The target is L-2-amino-thiazoline-4-carboxylic acid hydrolase from Eubacteriales, possibly a single domain of it.

Target sequence: MRRIKKMKDKDLELEPVDMYVLFAKMFSHITREVEKACGEEGVRAVREGVRQFGLERGRNIAERAKAMGHENDAKSYLPCYDMGRSELFNSENDIREDSIEQLFTECIFAKQWMEDHDEAYGIHYCEMIDPSIAEGYNENFKCTHDKHFFKDGCCHFLFEMKK

The site spans helical residues (Arg64, Ala67, Met68 and Leu78 to Cys80), loops carrying His70 and Arg85, and the strand residues Asn93 and Ile95. The starting design is a helical minibinder of 88 residues that meets it with helices 2 and 3.

Starting sequence: VSEEEKKEIAEALFEPFLEDVEQLAEDTDEDDELDEAFLEVPISQIFLRQYERMKRLHPADLPMGPLYKTFLPAGIALYDRLRAERRQ

Structure prediction before any mutation:
Amino acid sequence: MRRIKKMKDKDLELEPVDMYVLFAKMFSHITREVEKACGEEGVRAVREGVRQFGLERGRNIAERAKAMGHENDAKSYLPCYDMGRSELFNSENDIREDSIEQLFTECIFAKQWMEDHDEAYGIHYCEMIDPSIAEGYNENFKCTHDKHFFKDGCCHFLFEMKK
Amino acid sequence: VSEEEKKEIAEALFEPFLEDVEQLAEDTDEDDELDEAFLEVPISQIFLRQYERMKRLHPADLPMGPLYKTFLPAGIALYDRLRAERRQ
Repeated sequence: MRRIKKMKDKDLELEPVDMYVLFAKMFSHITREVEKACGEEGVRAVREGVRQFGLERGRNIAERAKAMGHENDAKSYLPCYDMGRSELFNSENDIREDSIEQLFTECIFAKQWMEDHDEAYGIHYCEMIDPSIAEGYNENFKCTHDKHFFKDGCCHFLFEMKK
Repeated sequence: VSEEEKKEIAEALFEPFLEDVEQLAEDTDEDDELDEAFLEVPISQIFLRQYERMKRLHPADLPMGPLYKTFLPAGIALYDRLRAERRQ
């Protein structure tokens, strides 16, 4: 077979499209088509998929916390989190012994869904994901998501260790 | 995995870890400077990223806990020193 070009990945400095953008677009397309084909019951199944994904992420974060010698307590959650910081997910955090207050001023997922007018689909991810990750980390770690980019221009979370 | 091999892997991991902490210290604006209460978050995430890359490239099973207990204080100390020098 004729070779057109041989290149190493390190020789490519440009990222044509951010993987988070592709994730957001794929999620909204899948959710839209499921709603069209299966209605409300289909959307409930999509939300359950997000919940299970969040629970898995939470369990993995808990395993990392334990491997690093931490308890699965509130103060160890963000140090062991599975997604890093960046201006794509800009947030301010107040980490306490038994709680975290978190304010997102930038979220690439929300930004992309608003640009695409897909808030009605993206909301199913936003409502399910962070509470589910928190629960997967520790069954007594509750996340309240009381401000949303789609309505409030920011996302606000309160994580609380109950009991 | 021999103790000699574990030491070599840890040393190979430590330099890239410190380089990324240096970059964090360089990239942080004076107005956005991290306080000590939050500094563990970005430095722990730097450690995790480097540790996971090392495991992918070198499937030797190194305990995460002992490495983290060494790396985290060293990263915090480096960050603090570089920020103090920058303010001079």

All structures and outcomes here are computed, so they describe the predicted quality of an interface and rest on no experiment. Substitutions are always in the binder, and each candidate is made from, and compared with, the best design so far.

Problem 1. Binder Phe38 rests against target Asn93 and Ile95, and binder Gln45 hydrogen-bonds to the target backbone at Leu78 and Arg85. What follows from Leu13Phe + Phe38Glu + Leu39Val + Gln45Asn, where neither leucine has a steady contact?

Solution. The candidate underperforms badly in silico and cannot be placed on the target with confidence. Asparagine may be too short to reach the backbone, though no single substitution can be blamed.

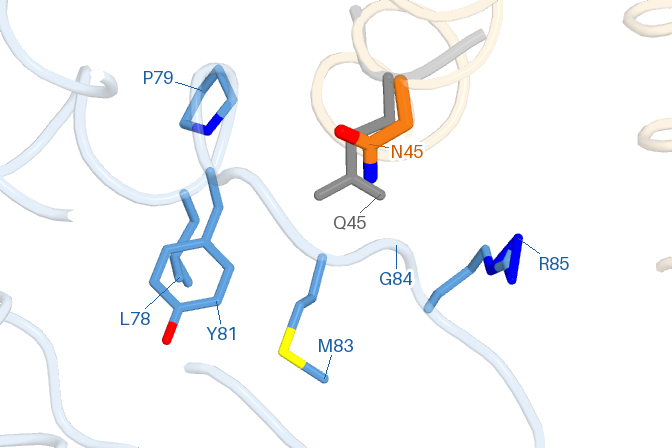
Gln45Asn is overlaid on the earlier pose, with the old side chain gray, the new one orange and target residues, including Leu78 and Arg85, blue. Dashes in these pictures mark polar contacts in a single prediction; the text counts only contacts that most of the models share.

Problem 2. Leu13Met + Pro16Asp + Leu34Tyr + Pro42Asp changes residues in helix 1, the following loop and helix 2, none in steady contact with the target. How does it fare?

Solution. The predicted effect is positive, and all four substitutions are kept. Asp42 forms a salt bridge with target Arg85, which Tyr34 grazes, while positions 13 and 16 still lack contacts. In the shifted pose, binder Phe38 also meets Arg85, and binder Gln45 adds hydrogen bonds to the target backbone at Pro79 and Tyr81. The charge pair is a plausible contributor, but its effect is not isolated.

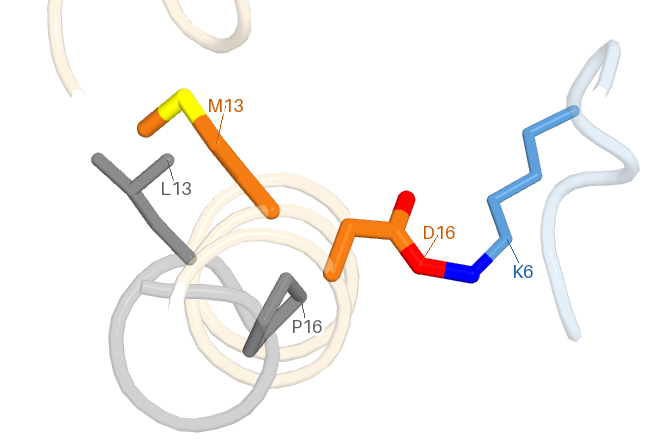
Pro16Asp and Leu13Met are shown with target Lys6.

Problem 3. Binder Arg53, in helix 2, lies against target Met7 and forms a salt bridge with target Asp9. What does Arg53Glu do?

Solution. It underperforms in silico, so arginine stays. The pose moves and Glu53 finds no lasting partner, probably because its negative charge repels the target aspartate.

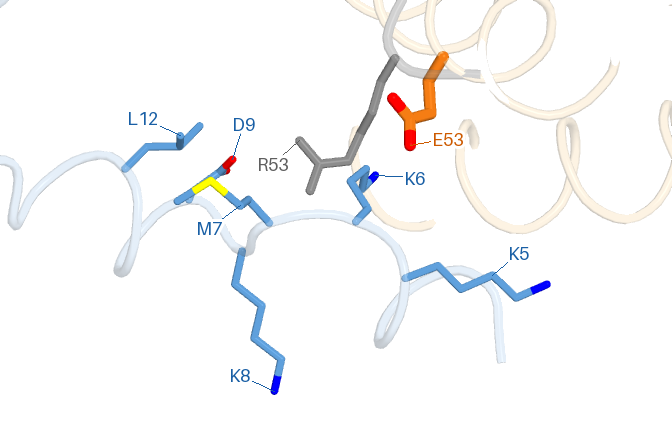
Arg53Glu appears with target residues including Met7 and Asp9.

Problem 4. In helix 3, binder Met64 touches target Arg64, Ala67 and Met68. How does Met64Leu compare?

Solution. This candidate outperforms in silico and becomes the best design so far. Leu64 touches only target Met68. Elsewhere, binder Ala37 gains contact with target Ile95, and binder Arg53 leaves target Met7. The shorter, less flexible leucine may sit more comfortably against the target helix, even with fewer neighbors.

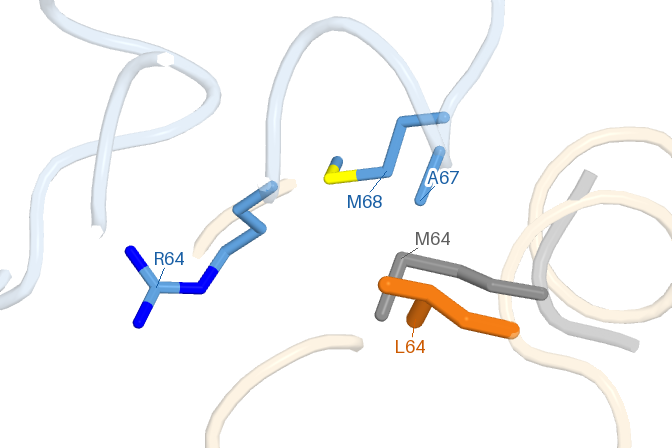
Met64Leu is shown beside target Arg64, Ala67 and Met68.

Problem 5. Binder Phe38, in helix 2, now leans on target Arg85 and Asn93. What is the effect of Phe38Asn?

Solution. The predicted effect is positive, and the substitution is carried forward. Asn38 hydrogen-bonds to the backbone of target Asn93, while the pose shifts and binder Tyr34 loses a hydrogen bond to target Arg85. A small amide probably suits the strand's available polar backbone better than a phenyl ring does.

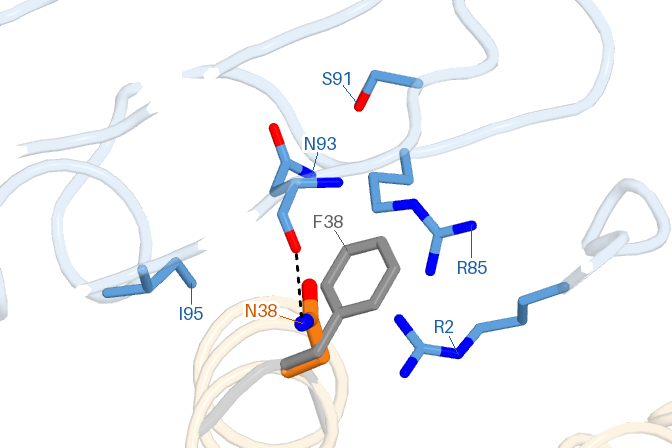
Phe38Asn is drawn among target residues including Arg85, Asn93 and Ile95.

Problem 6. Binder Asp35, in the loop before helix 2, only brushes target Arg2. What happens with Asp35Trp?

Solution. The candidate underperforms in silico and is dropped. Trp35 settles against target Asp94 in an altered pose. Binder Asn38 gains a hydrogen bond to target Asn93, and binder Arg53 pairs with target Asp9. These added contacts do not explain the result, though the bulky ring may disturb the loop.

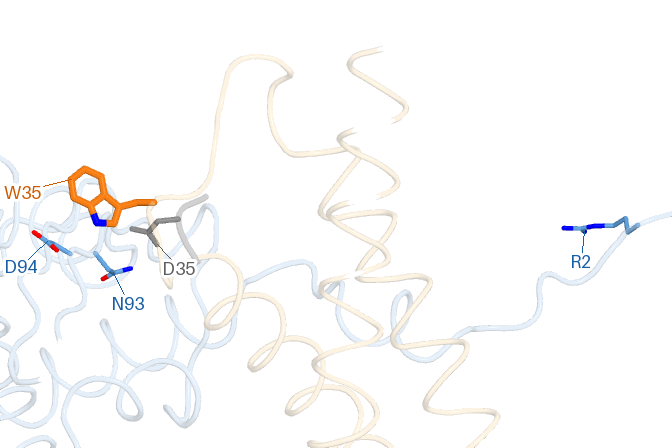
Asp35Trp is shown with target Arg2, Asn93 and Asp94.

Problem 7. Binder Asp32 skims the target's first three residues, and binder Glu33 hydrogen-bonds through its backbone to target Arg2. Binder Glu40 grazes target His70 and Pro79, while binder Asp42 pairs with target Arg85. How does Asp32Ser + Glu33Asp + Glu40Ala + Asp42Asn perform?

Solution. Its predicted effect is negative, and nothing is kept. The pose shifts and all four positions lose their contacts, although binder Asn38 adds a hydrogen bond to target Asn93. Losing the salt bridge is a likely cost, but it cannot be separated from the other changes.

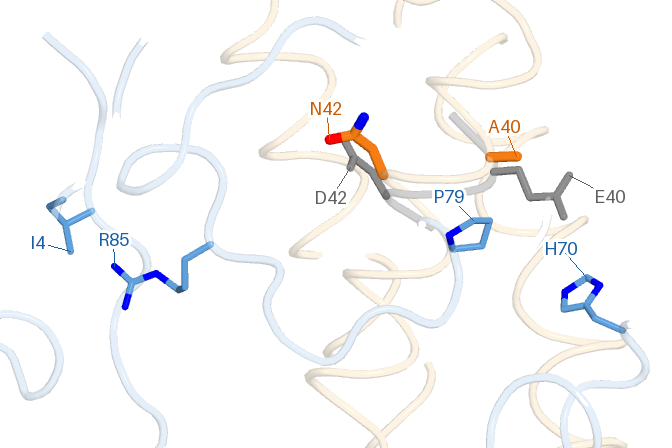
Asp42Asn and Glu40Ala appear with target Ile4, His70, Pro79 and Arg85.

Problem 8. In helix 1, binder Asp27 lightly touches target Lys5. What comes of Asp27Pro?

Solution. Proline underperforms in silico and is not adopted. It makes no steady contact, and in the changed pose binder Ala37 leaves target Ile95. Binder Asn38 meets target Arg85 and bonds to the side chain of target Asn93 instead of its backbone. Lacking a backbone NH, proline may distort the helix and displace what follows.

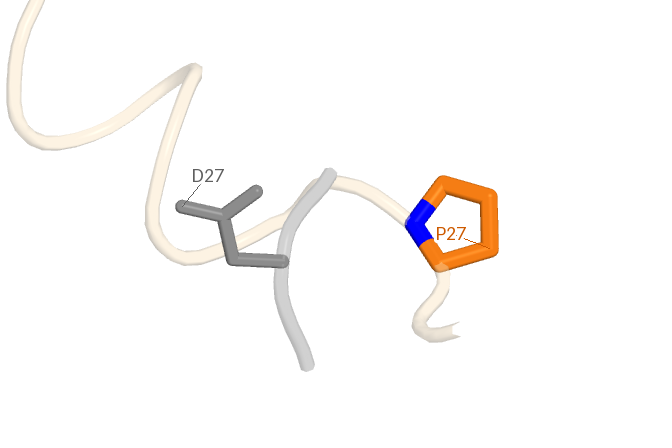
Asp27Pro is shown with the old binder laid onto the new pose and no target residue near enough to draw.

Problem 9. Asp35Ser + Asn38Glu + Asp42Pro + Leu64Met replaces residues that respectively contact the target's Arg2 (faintly), Asn93 backbone, Arg85 and Met68. What is predicted?

Solution. The predicted effect is strongly negative, so the best design so far stands. Ser35 and Pro42 have no steady contacts, Glu38 scarcely reaches target Asn93, and binder Ala37 loses target Ile95. Met64 again spans target Arg64, Ala67 and Met68. The lost hydrogen bond and salt bridge may compound the return of methionine.

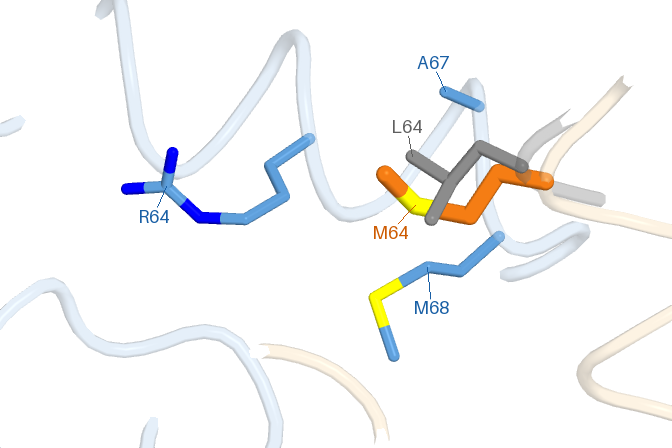
Leu64Met is drawn beside target Arg64, Ala67 and Met68.

Problem 10. Binder Tyr68, in helix 3, lies against target Met68 and His70 and hydrogen-bonds to the histidine. How does Tyr68Phe do?

Solution. The predicted effect is about neutral, and tyrosine stays. Phe68 keeps both packing contacts without the hydrogen bond, suggesting that the hydroxyl adds little.

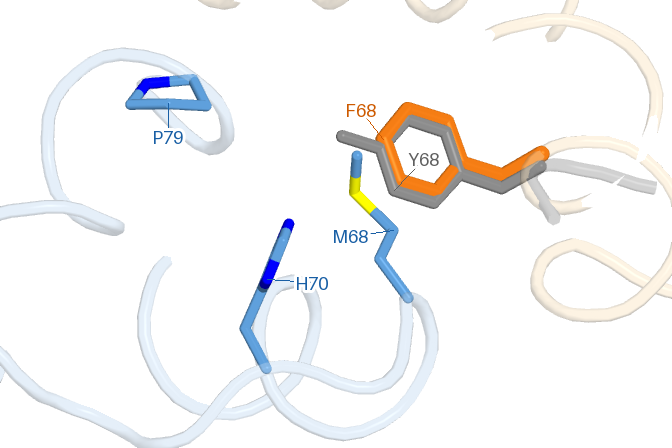
Tyr68Phe is shown with target Met68, His70 and Pro79.

Problem 11. Binder Asp27 brushes target Lys5, and binder Ala37 sits against target Ile95. Binder Leu64 and Tyr68 share target Met68, with the tyrosine also bonded to target His70. What does Asp27Lys + Ala37Ile + Leu64Gln + Tyr68Phe yield?

Solution. It underperforms by a wide margin in silico and is discarded, with no reliable pose to inspect. Since Tyr68Phe alone is tolerated, suspicion falls on crowding at 37, a polar group at 64 or charge repulsion at 27.

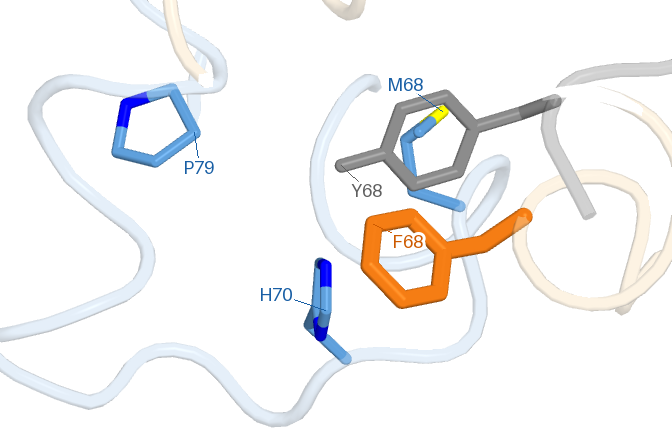
The Tyr68Phe substitution of this candidate appears with target Met68, His70 and Pro79.

Problem 12. In helix 2, binder Val41 nestles against target Leu78 and Pro79. What is the result of Val41Ala?

Solution. The two designs perform about equally in silico, and valine is retained. Alanine reaches the same residues in a shifted pose, which may compensate for its smaller size.

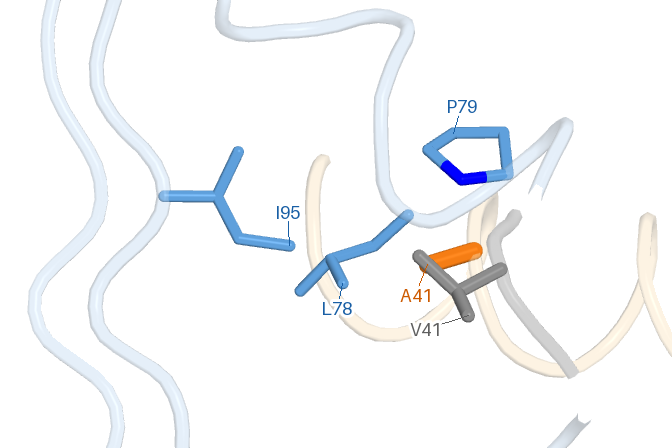
Val41Ala is shown with target Leu78, Pro79 and Ile95.

Problem 13. Binder Glu40, also in helix 2, makes glancing contact with target His70 and Pro79. How does Glu40Thr fare?

Solution. There is little predicted effect, and it is not kept. Thr40 grazes only the proline, the pose moves, and binder Tyr68 loses its hydrogen bond to target His70. That bond again looks dispensable.

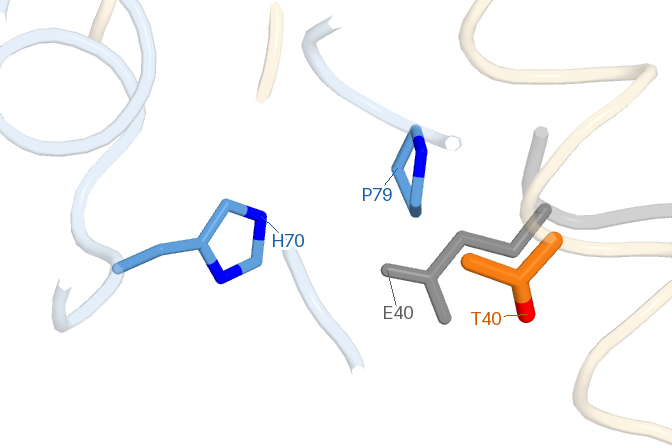
Glu40Thr is drawn with target His70 and Pro79.

Problem 14. Binder Asp20, in helix 1, has no steady partner on the target. What does Asp20Trp bring?

Solution. The candidate roughly matches the best design so far in silico and does not replace it. Although the pose shifts, tryptophan finds no partner either, so this position probably lies outside the interface.

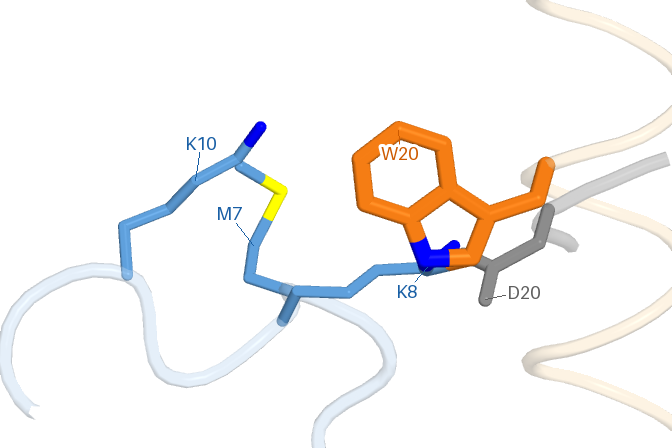
Asp20Trp appears with target Met7, Lys8 and Lys10.

Problem 15. From the loop, binder Asp32 just reaches target Met1, Arg2 and Arg3. What follows from Asp32Glu?

Solution. The predicted effect is essentially neutral, so aspartate remains. Glu32 holds no steady contact, while binder Arg53 gains a salt bridge with target Asp9. These changes may be minor or may cancel.

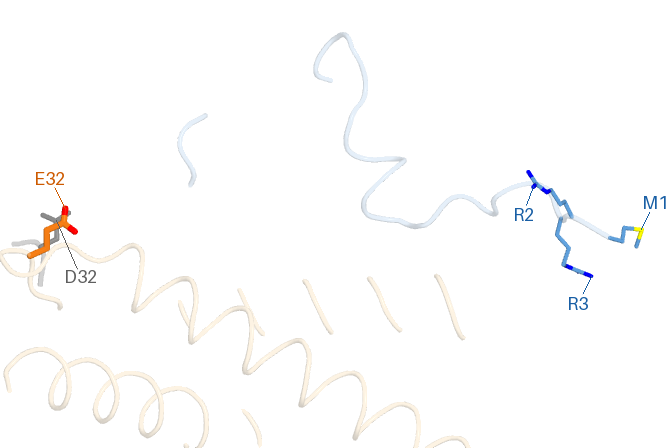
Asp32Glu is shown with target Met1, Arg2 and Arg3.

Problem 16. Binder Leu64 rests on target Met68. How does Leu64Phe compare?

Solution. Phenylalanine underperforms heavily in silico, and leucine stays. The ring touches target Arg64, Ala67 and Met68, but the pose shifts, parting binder Leu48 from target Met68 and costing binder Tyr68 its packing against target His70. The extra bulk seems to wedge neighboring contacts apart.

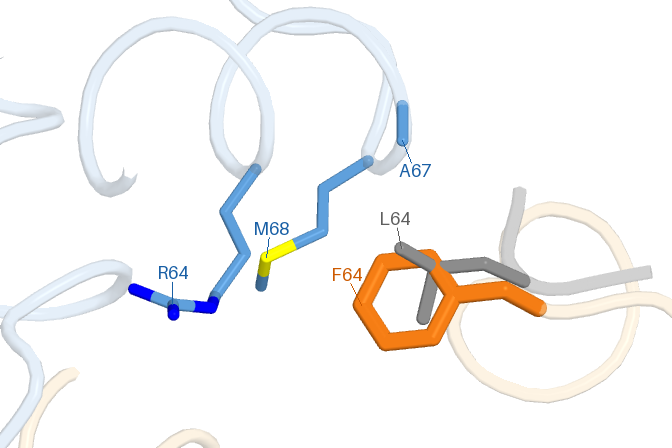
Leu64Phe appears beside target Arg64, Ala67 and Met68.

Problem 17. Binder Asp27 has a marginal contact with target Lys5. What happens with Asp27Glu?

Solution. Performance in silico is about unchanged, and the substitution is left out. The pose moves and the lysine contact disappears. This suggests that proline's earlier penalty comes from backbone geometry rather than from losing that contact.

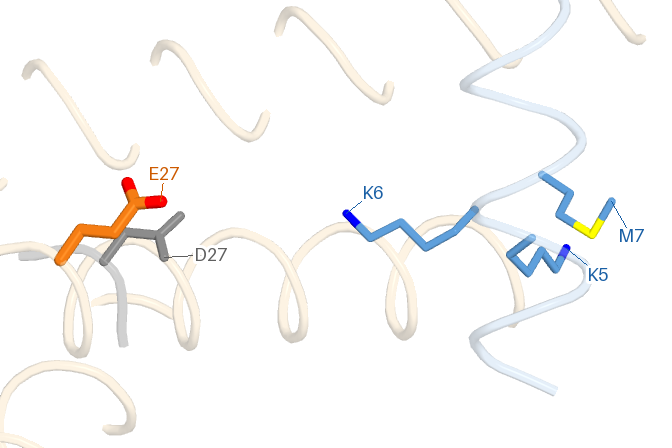
Asp27Glu is drawn with target Lys5, Lys6 and Met7.

Problem 18. In the loop, binder Asp35 skims target Arg2. What does Asp35Ser do alone?

Solution. Its predicted effect is close to neutral, and it is not carried forward. Ser35 has no steady contact, so the touch on the arginine seems unimportant. The large loss in Problem 9 probably comes from the other substitutions.

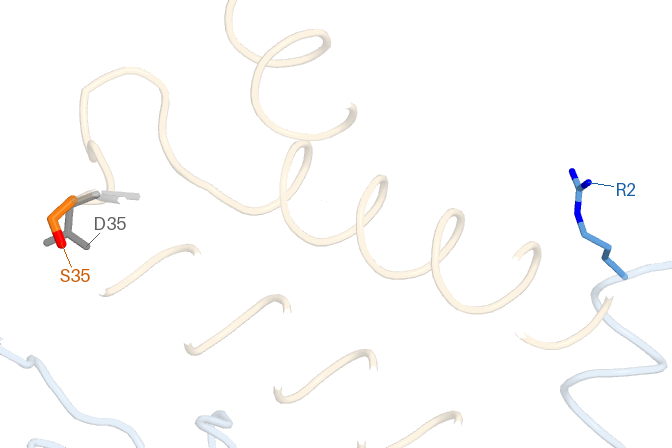
Asp35Ser is shown with target Arg2.

The best design overall is the candidate from Problem 5, carrying Leu13Met + Pro16Asp + Leu34Tyr + Phe38Asn + Pro42Asp + Met64Leu. It far outperforms the start in silico, and its interface is predicted with confidence.

Final sequence: VSEEEKKEIAEAMFEDFLEDVEQLAEDTDEDDEYDEANLEVDISQIFLRQYERMKRLHPADLPLGPLYKTFLPAGIALYDRLRAERRQ

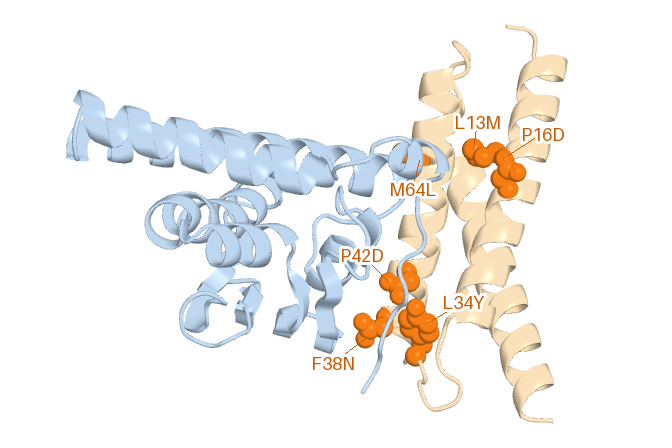
The whole final complex has the target in pale blue and the binder in pale orange, with side chains that differ from the start as orange spheres.

The predictions favor a binder whose helix 2 offers well-placed polar groups: a small amide at 38 for the backbone of target Asn93, an acid at 42 for target Arg85, and glutamine at 45 for the target backbone at Leu78, Pro79, Tyr81 and Gly84. Of these, only Asn38 is supported by a single substitution.

Nonpolar packing surrounds those bonds. Binder Ala37 meets target Ile95, valine or alanine at 41 covers target Leu78 and Pro79, and binder Leu48 lies against target Arg64, Met68 and Cys80. In helix 3, the predictions prefer leucine at 64 over methionine and especially phenylalanine, and accept either tyrosine or phenylalanine at 68 against target Met68 and His70.

Peripheral binder positions 20, 27, 32, 35 and 40 tolerate some change without predicted gain. The predictions disfavor proline at 27, tryptophan at 35, charge reversal at 53 and the tested combinations that remove the polar contacts at 38, 42 or 45.